Side-chain changes in a nanobody designed against a Microbacterium TfoX N-terminal domain-containing protein

The starting design was a nanobody modelled with all three binding loops against a largely helical face of its target, a TfoX N-terminal domain-containing protein from Microbacterium.

Target sequence: MAYNPDLADRVRAIIGEPVEERRMMGSLAFCVNGRIAVGVSGDEAFFPVGGGAALDVALTRGAHRLTMPGGRSAPFAALTDPPDDVLADWIAEALERLSGR

Starting binder sequence: ELQLVESGGGLVQAGGSLTVSCAASGRAGFVVSMGWSRQAPGKERELVAGIRRGGRTEYADSVKGRFTISRDNAKNTLYLQMNSLKPEDTAMYYCAADTIDISGGSPPIREVYWGQGTQVTVSG

Folding the sequences together gives this model.
């Protein structure tokens, strides 16, 4: 029901700059320009990767789908307590996606 | 504004080794990756090696097994260790940083910064 504050601290340190943080149903989301870059739920870091092919690629890279209460699926890929090097790569990729077109 | 200054270039004999360095200073936002490119006379600039934020590396086929990219985060310095050098490696070597400025209220801004280069000359 809550998020691991140590994992959140690791995410915060990797981002390295203040960003908006939003509490969401027991999770913590780190937002850039109003969009989620990465979130923390329990011991999982989760990433909005979009639907379809992008999610499939994330799953082949060792992520799993984020389980949502109430049965609704969101296009998030999740990693359980990843090491910092993996976490840093995924955060960088998320920020790349947010840098847009 | 991020500034990149390369150093360590010079003249070396074929089969020799050399390390070039790139010191980063100033403000860059979130650094996604850093890398080395090179340009030989009469040729286009080519990517040699890159390192992503999380440490994953990539290399041009022509340098795989001979060159090693690394980064010292404490010193804000990027390195390229070049072993088994060949005359074909003679070029100006440029450091680059791929960054995202996430501090604004607008969409994040992606920028690429380049150094001025350091010359590596390999004599046969």
């Amino acid at each position: 029901m809550a998020y691991n504050p140590d994992l959140a601290d690791r995410v915060r340190a990797i981002i390295g700059e203040p960003v908006e943080e939003r509490r969401m149903m027991g999770s913590l989301a780190f937002c850039v320009n109003g969009r989620i870059a990465v979130g923390v739920s329990g011991d999982e870091a989760f990433f909005p990767v979009g639907g379809g092919a992008a999610l499939d690629v994330a799953l082949t890279r060792g992520a799993h789908r984020l389980t949502m209460p109430g049965g609704r699926s969101a296009p998030f890929a999740a990693l359980t307590d990843p090491p910092d090097d993996v976490l840093a790569d995924w955060i960088a990729e998320a920020l790349e996606r947010l840098s847009g077109r | 504004e991020l500034q990149l200054v390369e150093s360590g270039g010079g003249l070396v004999q074929a089969g020799g080794s050399l390390t070039v360095s790139c010191a980063a200073s100033g403000r860059a936002g979130f650094v996604v990756s850093m890398g080395w490119s090179r340009q030989a006379p009469g040729k286009e600039r080519e990517l040699v090696a890159g390192i992503r934020r999380g440490g994953r590396t990539e290399y041009a086929d022509s340098v795989k097994g001979r060159f090693t990219i690394s980064r010292d985060n404490a010193k804000n310095t990027l390195y390229l260790q070049m072993n088994s050098l060949k005359p074909e490696d003679t070029a100006m070597y440029y450091c680059a940083a791929d960054t995202i400025d996430i501090s604004g209220g607008s969409p994040p801004i992606r920028e690429v910064y380049w150094g001025q280069g350091t010359q590596v000359t390999v004599s046969g």

Residues are numbered sequentially along each chain, not by an antibody scheme. In CDR1, Phe30 lay among the target's Ile14, Ile15, Ile91, Ala92 and Leu95. In CDR3, Ile100, Ile102 and Pro108 covered an adjoining surface around target Val32, Leu95 and Leu98. Binder Arg52 (CDR2) and Arg110 (CDR3) both formed salt bridges with target Glu96. All structures and binding effects here were computed and would need confirming by experiment.

The first mutant had tryptophan in place of Phe30 and threonine in place of Pro107, and its predicted binding strength was far lower than the starting design's. It could not be placed reliably. The larger ring may have fitted poorly in the hydrophobic patch, although losing the proline could also have loosened CDR3.

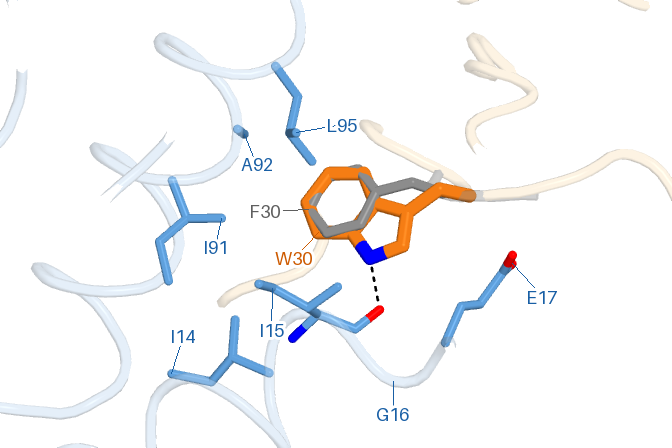
Tryptophan (orange) in place of Phe30 (gray), with target residues including Ile14, Ile15 and Leu95 in blue. In every panel, a dashed line is a polar contact in that particular model; only those that persist from model to model count as bonds in the text.

Lysine in place of Arg52 and glutamine in place of Arg56 left a much weaker predicted binder, with no dependable pose. Removing a like charge near target Arg61 apparently could not offset disturbing the salt bridge to Glu96, though neither change was tested alone.

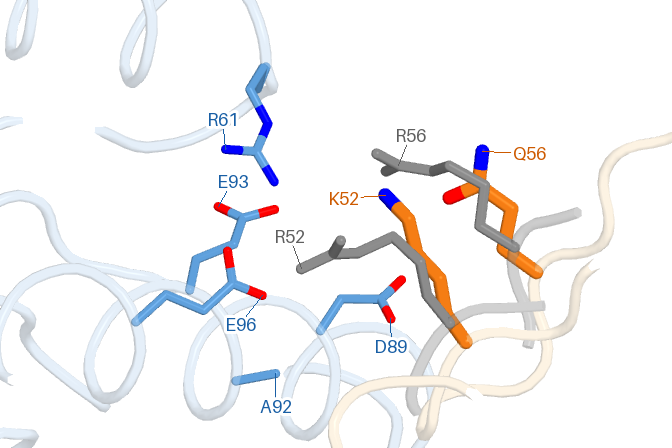
Lysine in place of Arg52 and glutamine in place of Arg56, with target Arg61, Asp89 and Glu96.

With lysine in place of both Asp98 and Ser106, predicted binding was enhanced, and this mutant became the working design. Position 98 still had no stable contact, and 106 still only grazed target Asn33. Binder Arg110 exchanged its salt bridge for hydrogen bonds to target Ser99 and the Glu96 backbone. The added positive charge may have suited this acidic face.

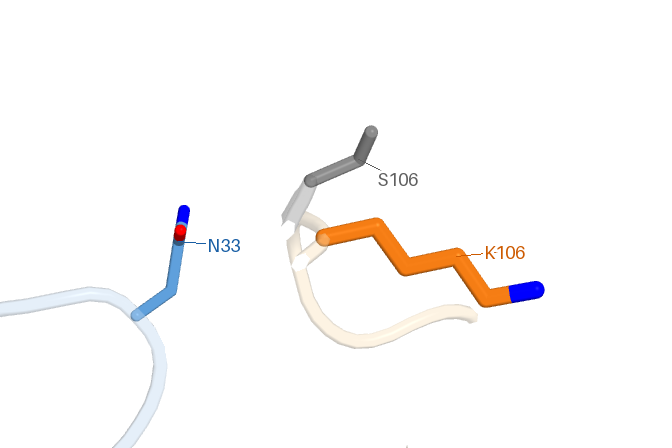
Lysine in place of Ser106, beside target Asn33.

Modelled binding with arginine in place of both Gly54 and Pro107 fell far below that of the working design, and the pose became uncertain. The glycine backbone had hydrogen-bonded to target Asp89, a close approach that perhaps left little room for a side chain.

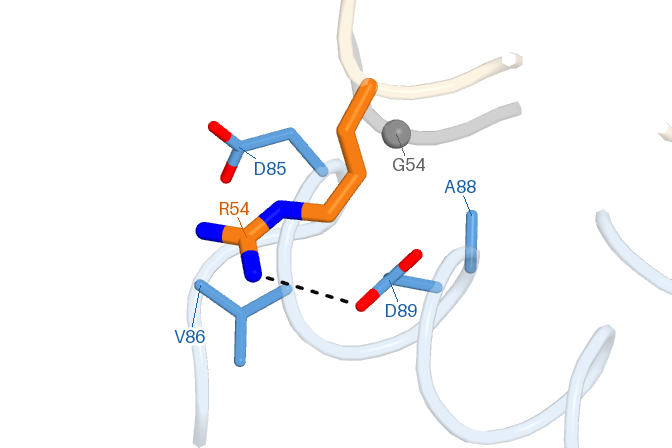
Arginine in place of Gly54, with target Asp85, Ala88 and Asp89.

Leucine in place of Ile109 and aspartate in place of Val112 made a stronger predicted binder, and both were kept. Neither position held a steady contact with the target before or after, so the contacts did not explain the gain.

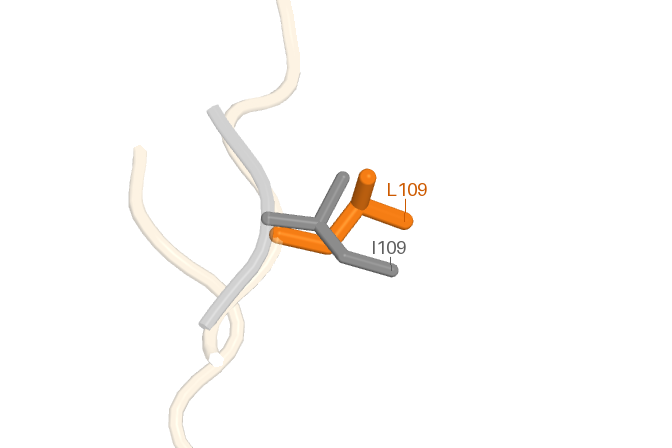
Leucine in place of Ile109, with no target residue near enough to draw.

Leucine in place of Ile100 and arginine in place of Lys106 had essentially no net effect on computed binding, and were not retained. Leu100 rested against target Leu95 and Glu96 as isoleucine had, suggesting that either aliphatic shape would serve, while Arg106 only brushed Val32 and Asn33. Binder Pro107 gained packing against target Asn33, but Ile102 lost its contact with target Val32.

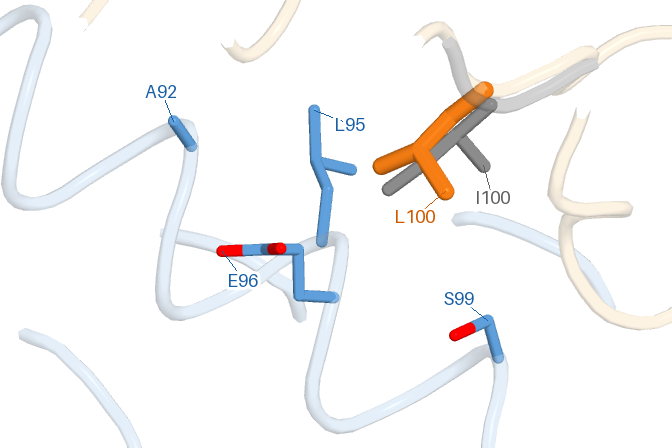
Leucine in place of Ile100, with target Leu95 and Glu96.

Predicted affinity was far lower for the mutant with alanine in place of Arg52 and histidine in place of Ile100. No reliable complex emerged. Alanine could not preserve the salt bridge to target Glu96, and a polar ring probably suited target Leu95 less well than isoleucine had.

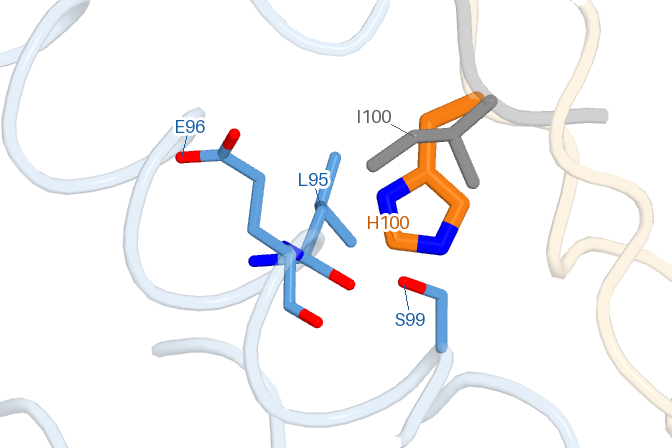
Histidine in place of Ile100, overlaid on the earlier pose beside target Leu95, Glu96 and Ser99.

Asparagine in place of both Ile100 and Ile102 left a far weaker binder in the model, with its position unresolved. Ile100 had covered target Leu95 and Glu96, and Ile102 target Glu17 and Val32. Amides are costly to bury without hydrogen-bond partners, which plausibly accounted for the loss.

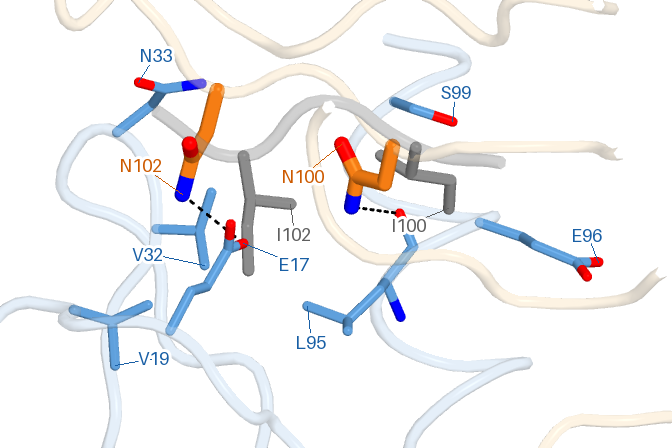
Asparagine in place of Ile100 and Ile102, with target Glu17, Val32, Leu95 and Glu96.

The next changes were isoleucine in place of Phe30 and serine in place of Pro107, and a large impairment of predicted binding followed. Of the target patch that phenylalanine had covered, Ile30 reached only Leu95. A hydrogen bond from Ser107 to target Asn33 and new salt bridges from Arg52 to target Asp89 and Glu93 apparently could not replace that packing.

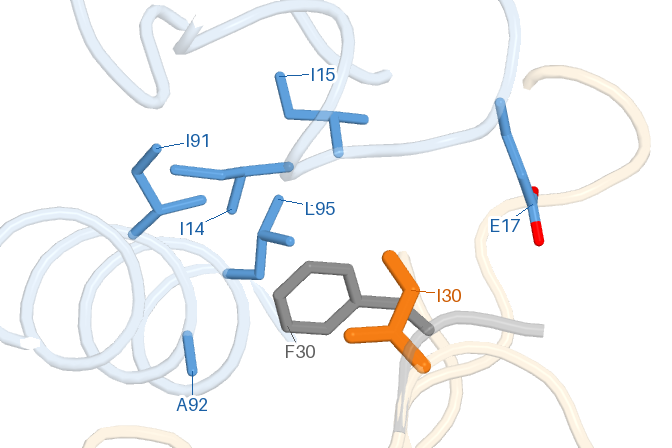
Isoleucine in place of Phe30, with target Ile14, Ile15, Ile91 and Leu95.

With lysine in place of Arg27 and leucine in place of Arg53, computed binding seemed level with the working design, which was retained. Position 27 lost a marginal contact with target Glu17. Position 53 traded a hydrogen bond to the target's Ile14 backbone for packing against Ala88, and binder Phe30 lost contact with Ile14. Gains and losses may have cancelled.

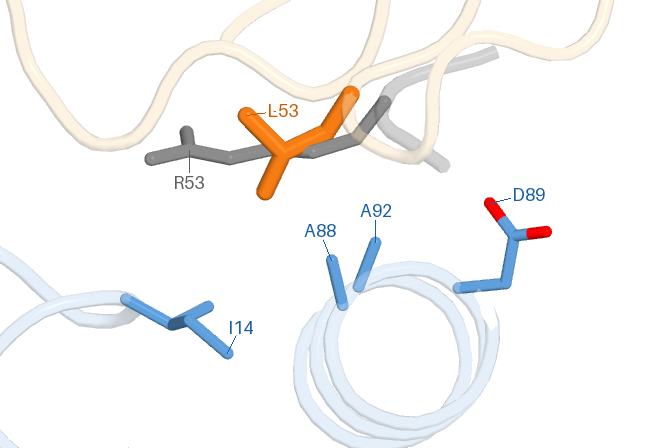
Leucine in place of Arg53, with target Ile14 and Ala88.

Valine in place of Arg53 and leucine in place of Ile102 gave a stronger predicted binder, which became the working design. Val53 likewise exchanged the hydrogen bond for contact with target Ala88. Leu102 stayed against target Glu17 and Val32 and also reached Leu95. Broader hydrophobic coverage was a likely cause, though neither change could be credited alone.

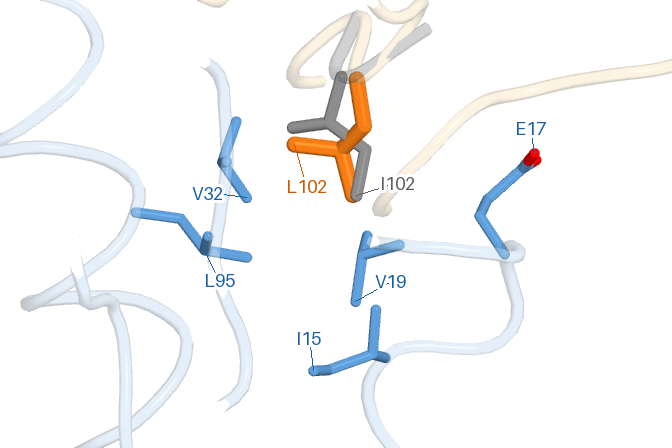
Leucine in place of Ile102, with target Glu17, Val32 and Leu95.

Asparagine in place of Gly54 and valine in place of Pro108 severely impaired modelled binding. Asn54 lay against target Asp85 and Asp89, hydrogen-bonding to the latter. Val108, however, lost the proline's packing against target Val32 and Leu98 and scarcely reached Ser99, while binder Arg110 lost its hydrogen bonds. This disruption of CDR3 seemingly outweighed new salt bridges elsewhere.

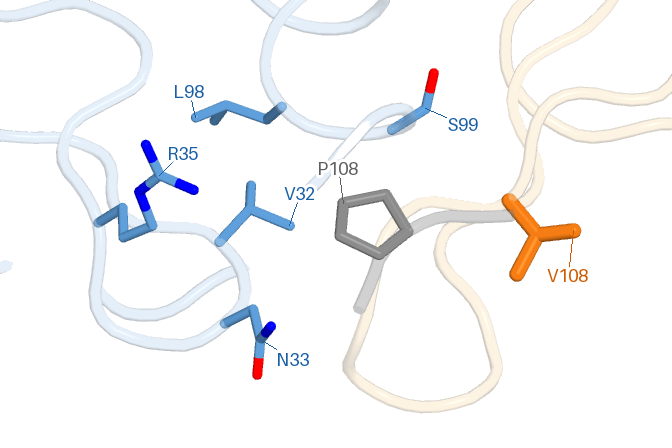
Valine in place of Pro108, with target Val32, Leu98 and Ser99.

Expected binding strength dropped sharply with aspartate in place of Phe30 and asparagine in place of Gly105, and no trustworthy pose remained. Gly105 had only skimmed target Asn33, so the likelier cause was a carboxylate facing the hydrophobic patch.

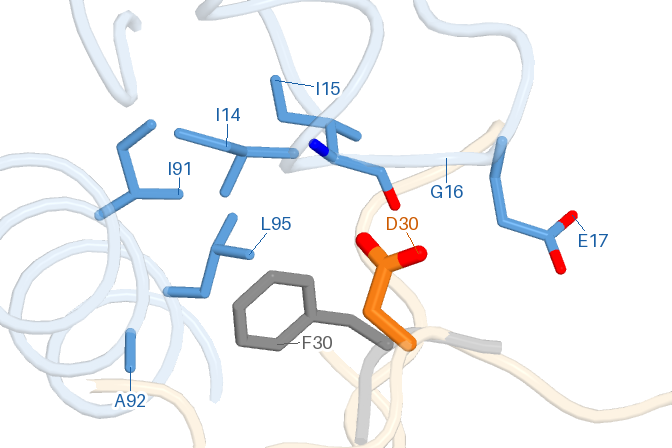
Aspartate in place of Phe30, overlaid on the earlier pose among target Ile14, Ile15, Ile91 and Leu95.

Glutamate in place of Gly29 and lysine in place of Ile100 left a much weaker predicted binder without a settled orientation. The glycine backbone had hydrogen-bonded to target Glu17, which glutamate might repel, and lysine would have brought a charge against target Leu95.

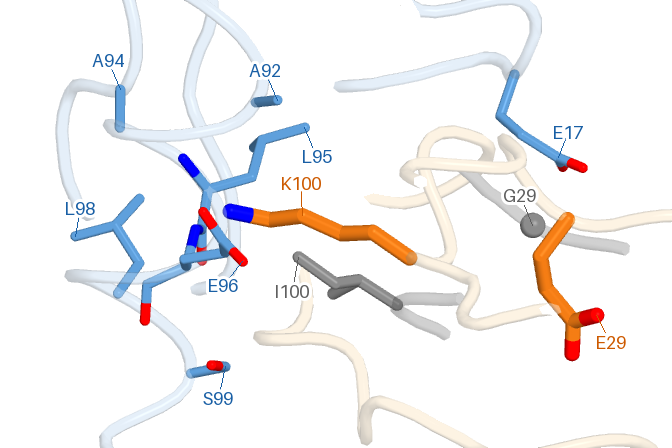
Glutamate in place of Gly29 and lysine in place of Ile100, overlaid on the earlier pose with target Glu17, Leu95 and Glu96.

With methionine in place of Pro108 and asparagine in place of Arg110, computed binding was impaired. Met108 made only glancing contact with target Ser99, Gly100 and Arg101, and Asn110 kept neither hydrogen bond. Binder Pro107 took over the packing against target Val32 and Leu98, perhaps limiting the damage.

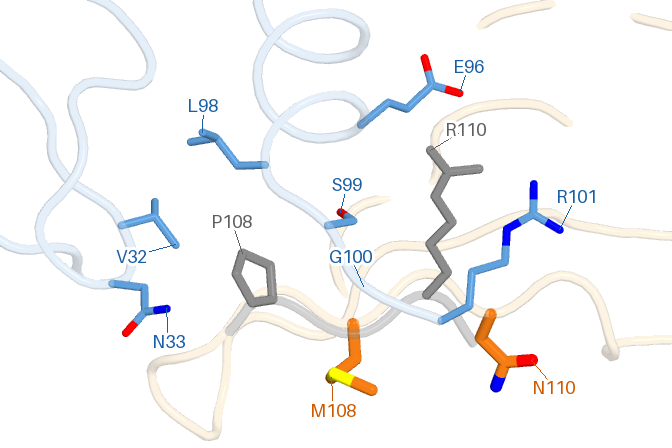
Methionine in place of Pro108 and asparagine in place of Arg110, with target Val32, Glu96, Leu98 and Ser99.

Predicted affinity with aspartate in place of Leu102 and serine in place of Pro107 was far lower than for the working design, and the complex was poorly defined. Aspartate probably forfeited the packing against target Val32 and Leu95 while setting a like charge beside Glu17; the lost proline may also have mattered.

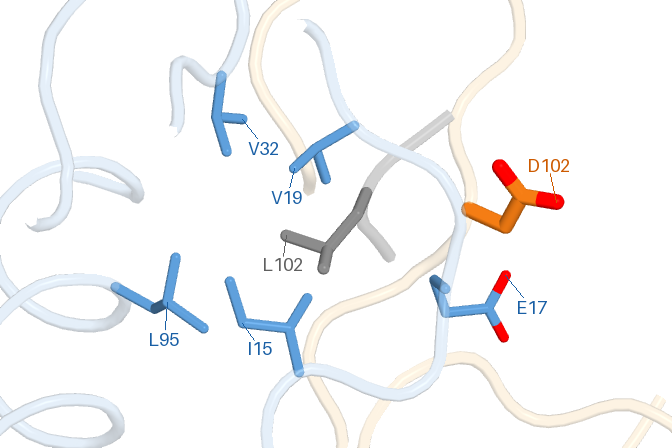
Aspartate in place of Leu102, overlaid on the earlier pose with target Glu17, Val32 and Leu95.

The best design overall thus carried Val53, Lys98, Leu102, Lys106, Leu109 and Asp112. Its interface was modelled with confidence, and its predicted binding was far better than at the start.

Final binder sequence: ELQLVESGGGLVQAGGSLTVSCAASGRAGFVVSMGWSRQAPGKERELVAGIRVGGRTEYADSVKGRFTISRDNAKNTLYLQMNSLKPEDTAMYYCAAKTIDLSGGKPPLREDYWGQGTQVTVSG

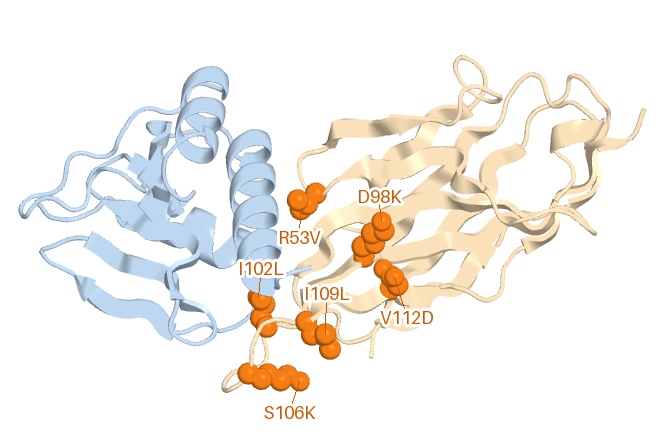
The final complex, with the target pale blue, the binder pale orange and the changed side chains as orange spheres.

Taken together, the predictions favored a hydrophobic core around target Leu95, supplied by the binder's Phe30, isoleucine or leucine at 100, and Leu102, with Pro108 against target Val32 and Leu98 and Val53 against Ala88. Around it, they favored arginines facing the target's acidic residues: in the final model, binder Arg27, Arg52 and Arg56 paired with Glu17, Glu96 and Asp89 respectively, and Arg110 hydrogen-bonded to Ser99 and the Glu96 backbone. Binder Gly29 and Gly54 added backbone hydrogen bonds.

The predictions disfavored polar or charged residues at 100 and 102, every replacement tried for Phe30, and the loss of Arg52, Arg110, those two glycines or either CDR3 proline. Because all changes came in pairs, these preferences for single positions remain inferences.